The target is a bacterial addiction module antitoxin, possibly a single domain of it: MTNQRIIQVLASATFKRNLRTLAKKYRSIRDDIQPMIEQLEQGELPGDQIPSIGYTVFKLRVRNSDIQKGKSGGYRLIYYVKTATAIILLTIYTKSEQVDMAVKDIQSIITDYEQQ

The starting binder is a nanobody, numbered sequentially along its chain: QVQLQESGGGLVQAGGSLRLSCAASGGVSSVLAMAWFRQAPGKAREFAAGIRLIGDRTDYEDSVKGRFTISRDNAKNTMYLQMNSLKPEDTAVYYCAASLIVGPKIARDEELYGYWGKGTQVTVSS

A model of the two together, with the target as the first chain:
């Protein structure tokens, strides 16, 4: 017997802080990320999985509708699947702010989230 | 940590049905995938059916598709395998497996599952 479960999409302190900062510059950011949030609530796992990190972690690119076509500046969003009913948005940034996110940094965000 | 216990195996005539259960305990909130593997006499253990617990996605080996149904009871931390239209070639030890890591596709490689039950025998006579 299979029960359909409600999936909560939650956010780390790092994600919330970065979202607030980005929203000052990119007014459409919440609209831009909303379709991805809805995919997660449906149990889809979009993006590319980060291997060998000890957690079920995905990185995905989200279009930034506030930037000029052809310019770099799309969003990078990282999330992990904490349980079968809980997905945690770990961080969001643009390529212009941060070229790469190290595995150690991602692990630190997860550890900080789970210690609360 | 995660412990798995299968039940429901036995002897059944071809064309019959059995329902296997896999009860999970210890650390179960961290389990993201579960699967049934089977090992026929003299053969390697092979994937039969799996479920990704986030989103309740399922996958089946071709030889069992349409005859076997994997499901889970969220309240009881129990996974089931309903086996219908059983054939002598379904005779095997059936193992429950679990993983704390999941990808977008259900893993069929046994090396991707870290927790295993002791197995339950299913014997299908002609």
């Amino acid at each position: 017997m299979t029960n359909q479960r409600i999936i909560q999409v939650l956010a780390s302190a790092t994600f919330k802080r970065n979202l607030r900062t980005l929203a000052k510059k990119y007014r459409s950011i919440r609209d831009d990320i909303q379709p991805m949030i809805e995919q997660l609530e449906q149990g889809e796992l979009p993006g590319d999985q980060i291997p060998s990190i000890g957690y079920t972690v995905f990185k995905l690119r989200v279009r930034n509708s506030d930037i000029q076509k052809g310019k770099s500046g799309g969003y990078r969003l990282i999330y992990y699947v904490k349980t079968a009913t809980a997905i945690i948005l770990l961080t969001i940034y643009t390529k212009s702010e941060q070229v790469d996110m190290a595995v150690k940094d991602i692990q630190s965000i997860i550890t900080d989230y789970e210690q609360q | 940590q995660v412990q798995l216990q299968e039940s429901g195996g036995g002897l059944v005539q071809a064309g019959g049905s059995l329902r296997l259960s896999c009860a999970a305990s210890g650390g179960v909130s961290s389990v993201l995938a579960m699967a049934w593997f089977r090992q026929a006499p003299g053969k390697a253990r092979e994937f039969a059916a799996g479920i990704r617990l986030i989103g309740d996605r399922t996958d089946y080996e071709d030889s069992v598709k349409g005859r076997f149904t994997i499901s889970r009871d969220n309240a009881k931390n129990t996974m089931y395998l309903q086996m219908n239209s059983l054939k002598p070639e379904d005779t095997a030890v059936y193992y429950c497996a679990a993983s704390l890591i999941v990808g977008p596709k259900i893993a069929r490689d046994e090396e991707l599952y870290g927790y295993w039950g002791k197995g339950t025998q299913v014997t299908v006579s002609s």

Every structure and binding verdict here comes from calculation, not experiment.

What does I54V+R57Y do in the binder's CDR2? Predicted binding is unchanged, so the starting design remains the parent. I54 rests against the target's I7, V81, A84 and I87, while the smaller V54 keeps V81 and A84 and trades the other two for L45. Y57 gives up only R57's faint contact with target residues Q42 to E44. This nonpolar patch seems to accept either branched hydrocarbon.

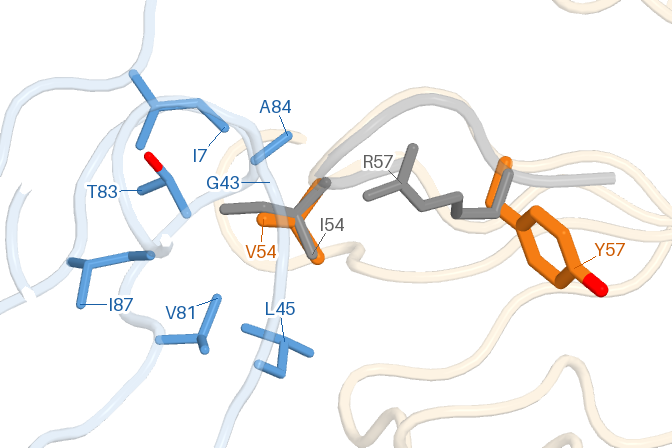
I54V+R57Y near target I7, L45, V81, A84 and I87, with old side chains gray, new ones orange and target residues blue. These views use one predicted model apiece and draw its polar contacts as dashes; the text follows the consensus of the predictions, so the two can differ.

How does I54T+R57L fare at the same positions? Predicted binding is greatly reduced. T54 only grazes the target patch that I54 sits firmly against, and L57 finds no lasting partner. Threonine has valine's shape but swaps a methyl for a hydroxyl, which probably suits these nonpolar surroundings poorly, though L57 may share the blame.

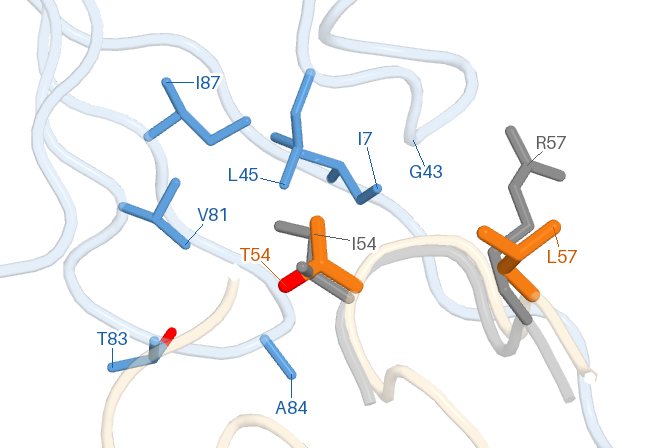
I54T+R57L with target I7, L45, V81, A84 and I87.

What follows from L53Y+P104I, in CDR2 and CDR3? The calculation strongly disfavors it. In the parent, L53's backbone hydrogen-bonds to target R5, and P104 lies against the aromatic ring of target F58. The variant cannot be placed reliably on the target. Losing proline's rigidity or adding a bulky tyrosine could each upset a loop.

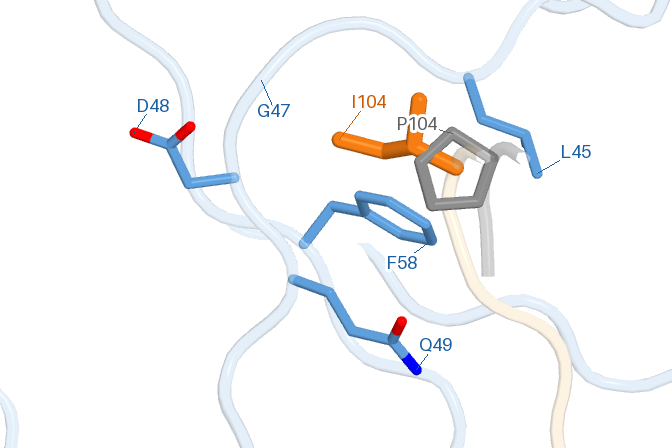
P104I beside target L45, Q49 and F58.

What happens when the step is S29E+S30R+I54V? Predicted binding is improved, and this becomes the parent. In CDR1, S30 has no stable partner, whereas the long, positive R30 hydrogen-bonds to target Y80 and forms a salt bridge with E114 on a target helix. E29, like the serine, merely brushes target T83, and V54 again shifts toward L45. R30 is the likeliest source of the gain, but it is not tested alone.

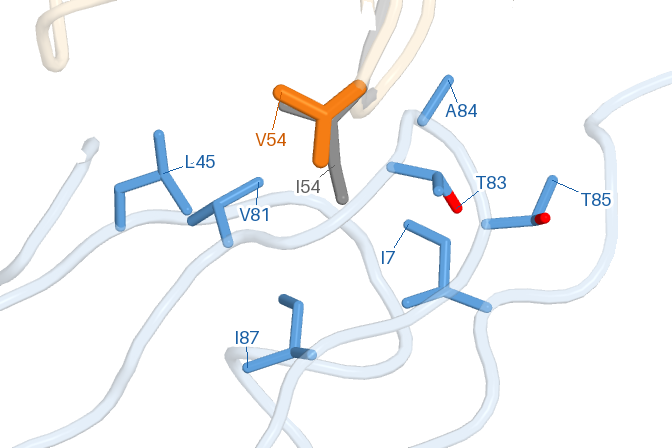
I54V among target I7, L45, V81, A84 and I87.

Where does L32K+G55Y lead? The variant is far inferior by the score, with no dependable binding position. The parent's L32, in CDR1, nestles against target T56, V81 and T83, while its G55, in CDR2, skims target Q4, I7 and G43. Lysine may bring a charge to a surface that suits hydrocarbon, and tyrosine may not fit where glycine does.

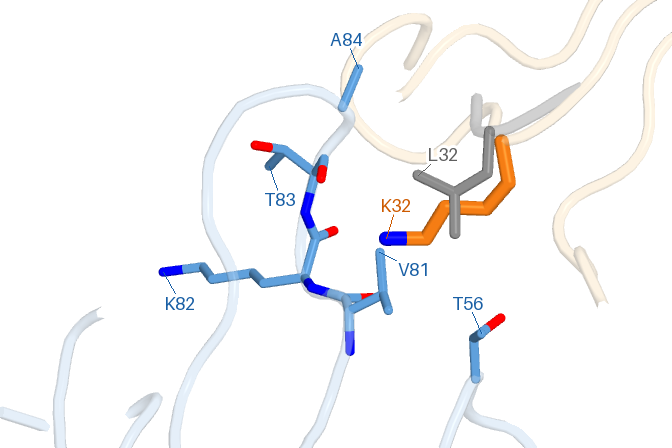
L32K, overlaid on the parent's pose, with target T56, V81 and T83.

What comes of R30Q+V54I+V102A? The calculation finds no real difference, and the parent stays. Q30 loses the links to target Y80 and E114, while I54 regains I7 and I87 in place of L45. In CDR3, A102 keeps valine's hydrogen bonds to target Q49 and T56, since these come from the binder's backbone. R30's salt bridge is therefore dispensable here, unless the other replacements offset its loss.

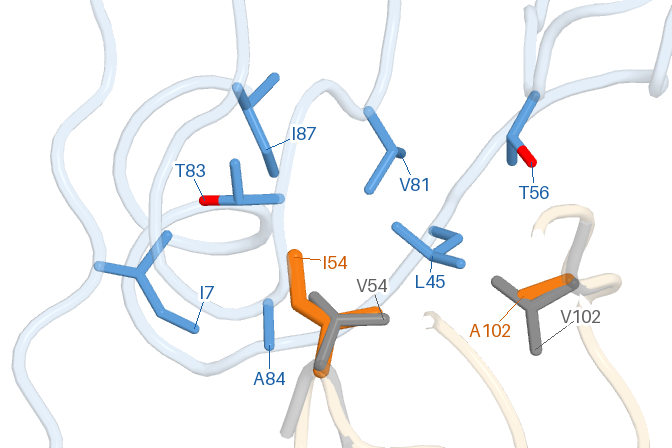
V54I+V102A with target I7, L45, T56, V81 and A84.

How does the calculation treat E29H+R52Y+L53K? It is heavily disfavored, and no trustworthy complex emerges. The parent's E29 hardly meets the target, but its R52, in CDR2, hydrogen-bonds to the backbone of target G43 and lies along L45. Tyrosine may be unable to do both. K53 could also bring a positive charge near target R5, to which L53's backbone bonds, so the causes cannot be separated.

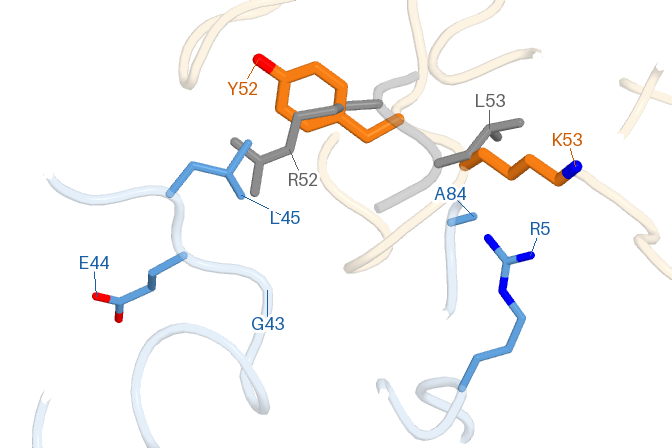
R52Y+L53K, overlaid on the parent's pose, near target R5, G43 and L45.

What is the effect of L53I+R57Q? Predicted binding is sharply reduced. I53 leans on target A84 and drops the backbone bond to R5. The shorter Q57 lacks the hydrogen bond that R57 makes, in this parent, to the backbone of target Q42. Farther off, the binder's I101 leaves target Y55. Isoleucine branches closer to the backbone than leucine does, which may shift the loop and with it the whole binder.

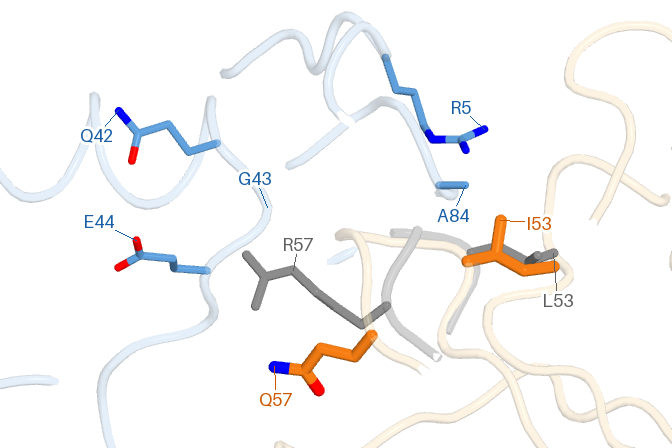
L53I+R57Q beside target R5, Q42 and A84.

What about I101K+V102A, both in CDR3? It is favored by the calculation and becomes the new parent. K101 gives up I101's contact with target Y55 and only brushes target G54 and T56, while A102 preserves the backbone bonds to Q49 and T56. The binder's D56 also loses its salt bridge with target R5. These contacts do not explain the gain, though lysine may be more comfortable than isoleucine at a partly exposed edge.

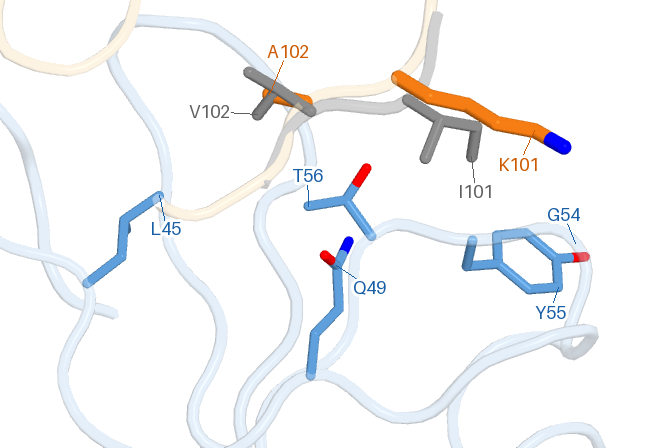
I101K+V102A with target Q49, G54, Y55 and T56.

How does R52N+K101H compare? By the score it is much inferior, and its placement on the target is uncertain. The parent's K101 makes only glancing contact, so suspicion falls on position 52. Asparagine can donate a hydrogen bond, but is probably too short to stretch along target L45 to the G43 backbone as arginine does.

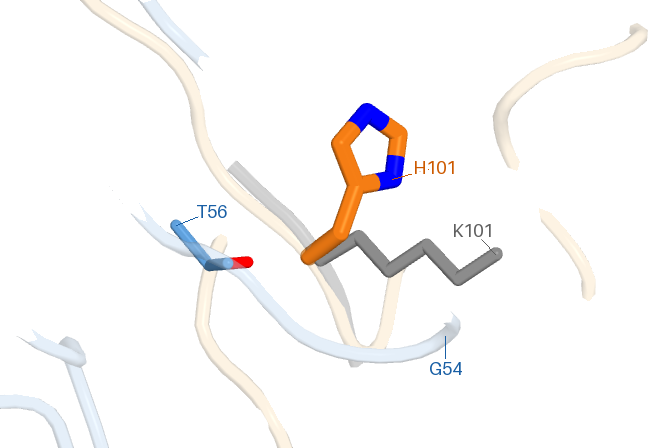
K101H, overlaid on the parent's pose, near target G54 and T56.

What results from R52K+G103R? Predicted binding is again greatly reduced, with no convincing arrangement of the two proteins. Lysine keeps R52's charge but lacks the flat, multi-donor tip that arginine can offer target G43. The parent's G103, in CDR3, passes lightly over target L45, Q49 and F58, where a large side chain might not fit. Either replacement could be responsible.

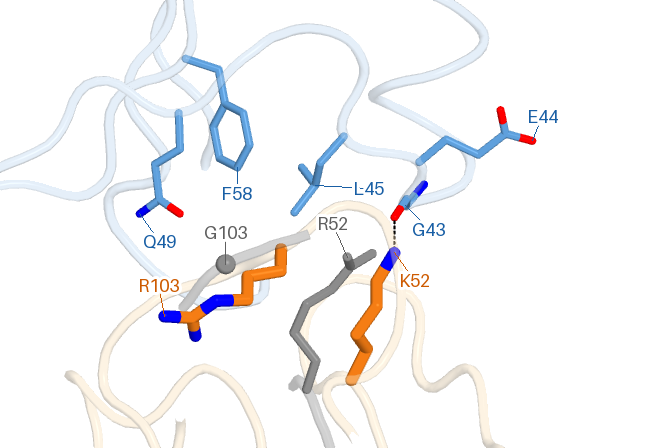
R52K+G103R with target G43, L45, Q49 and F58.

What does the step R30F+L53D bring? The calculation disfavors it by a wide margin. In this parent, R30 pairs with target E114 despite the nearby positive K82, and F30 exchanges that pairing for contact with T83. Where L53 now only skims target R5 and A84, D53 gains both a backbone hydrogen bond and a salt bridge with R5, so a new charge pair is no guarantee. Since the earlier Q30 variant holds level without E114, losing that partner may not be the whole explanation.

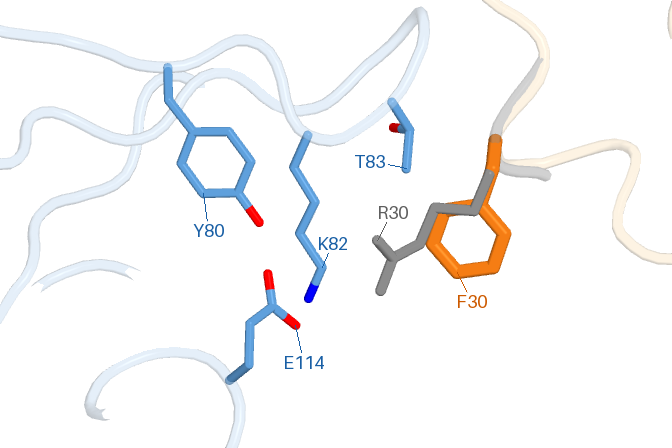
R30F near target Y80, K82, T83 and E114.

And how does L32F+R52V+G103L do? It is far inferior by the score and settles into no credible position. Valine has no side-chain donor to take over R52's bond to target G43. Meanwhile, F32 adds bulk where leucine meets target T56, V81 and T83, and L103 adds a side chain where glycine passes L45, Q49 and F58. None is isolated, but all the variants lacking R52 share this fate.

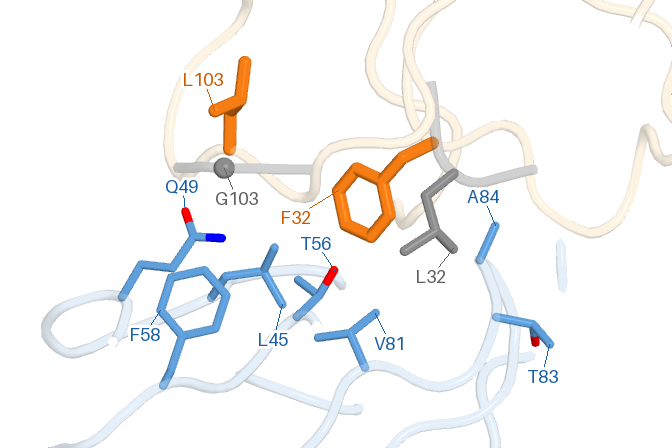
L32F+G103L with target L45, F58, V81 and T83.

What does L100N+I106V change, in CDR3? Predicted binding is improved, and the variant takes over as the parent. N100, like leucine, just grazes target T56, and neither residue at 106 holds any contact. The differences appear elsewhere: the binder's R30 now lies against target K82, and its R57 recovers the hydrogen bond to the backbone of target Q42. The effect seems indirect, perhaps through the loop's shape or a reduction in exposed hydrocarbon.

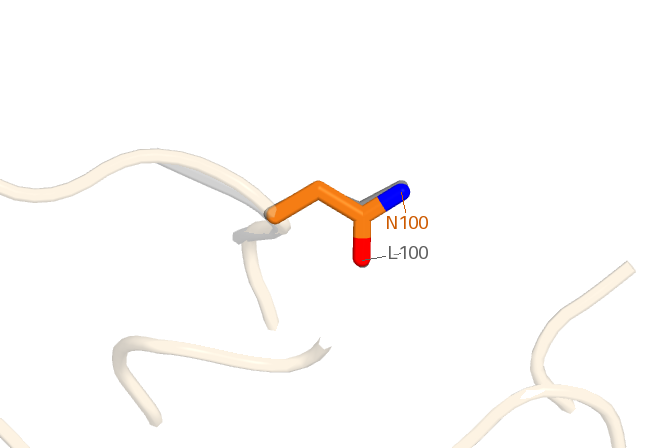
L100N, with no target residue close enough to be drawn.

Where does R30I+V54G leave the design? Predicted binding is steeply reduced, and the complex cannot be modelled with confidence. Isoleucine cannot reproduce R30's salt bridge with target E114, and glycine removes the side chain that covers target L45, V81 and A84. Together with the threonine variant, this suggests that position 54 needs nonpolar bulk, although I30 may contribute to the loss.

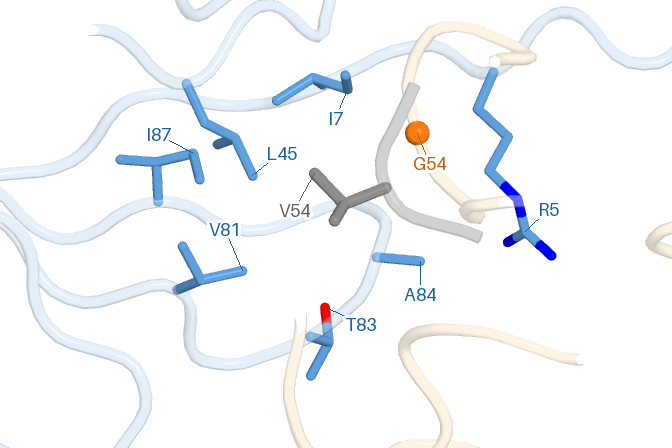
V54G among target I7, L45, V81 and A84.

How is L32F+P104R judged? It is strongly disfavored by the calculation. F32 keeps target V81 and T83 but trades T56 for K82, and the binder's R30 loses both K82 and E114, perhaps displaced by the ring. R104 hydrogen-bonds to the backbone of target L45 and G47 but gives up proline's contact with F58. The new bonds apparently do not make up for the disturbed fit.

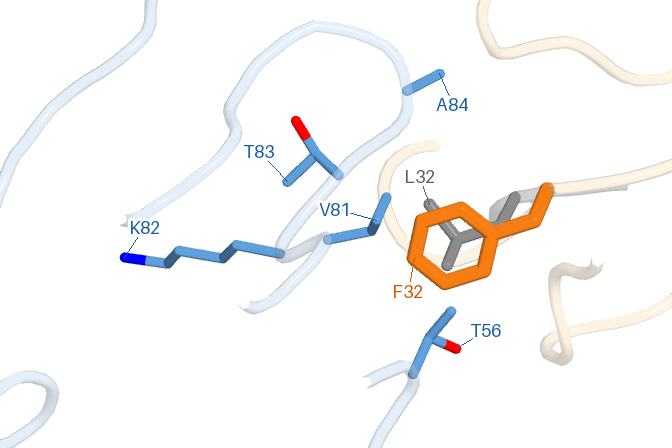
L32F with target T56, V81, K82 and T83.

The best design overall carries S29E+S30R+I54V+L100N+I101K+V102A+I106V. Its predicted binding is greatly improved over the start, and its interface is modelled with confidence: QVQLQESGGGLVQAGGSLRLSCAASGGVERVLAMAWFRQAPGKAREFAAGIRLVGDRTDYEDSVKGRFTISRDNAKNTMYLQMNSLKPEDTAVYYCAASNKAGPKVARDEELYGYWGKGTQVTVSS

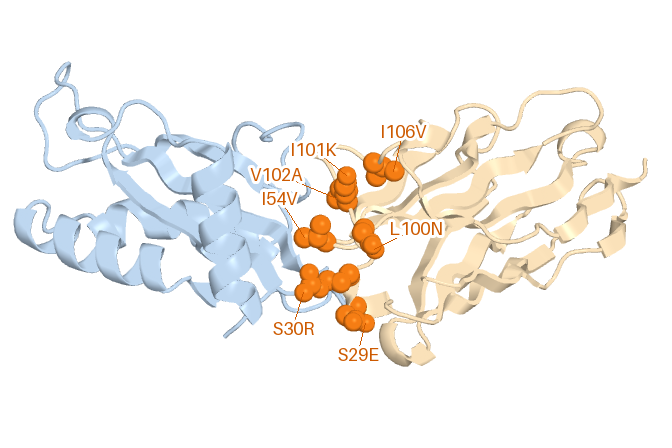
The whole final complex, with the target pale blue, the binder pale orange and side chains that differ from the start as orange spheres.

What, then, does this target want? The predictions favor a nonpolar core, with binder L32 against target T56, V81 and T83, valine or isoleucine at 54 over V81 and A84, and P104 against F58. They also favor R52, which spans target L45 and bonds to the G43 backbone. The binder's backbone at 102 bonds to target Q49 and T56, with either alanine or valine.

Around that core, binder R30 reaches target E114 and K82, though glutamine is tolerated in one combination. Binder R57 bonds to the backbone of target Q42, and framework N74 holds target R5 despite the like charge of binder R72 nearby. At the edge of CDR3, polar residues at 100 and 101 and a smaller one at 106 accompany the predicted gains.

Every step changes several residues, so the warnings are inferences. The predictions argue against replacing the binder's L32, R52, L53 or P104, against threonine or glycine at 54, against nonpolar residues at 30, and against bulky ones in place of G55 or G103. They do not reward a new salt bridge or hydrogen bond that comes at the cost of the existing fit.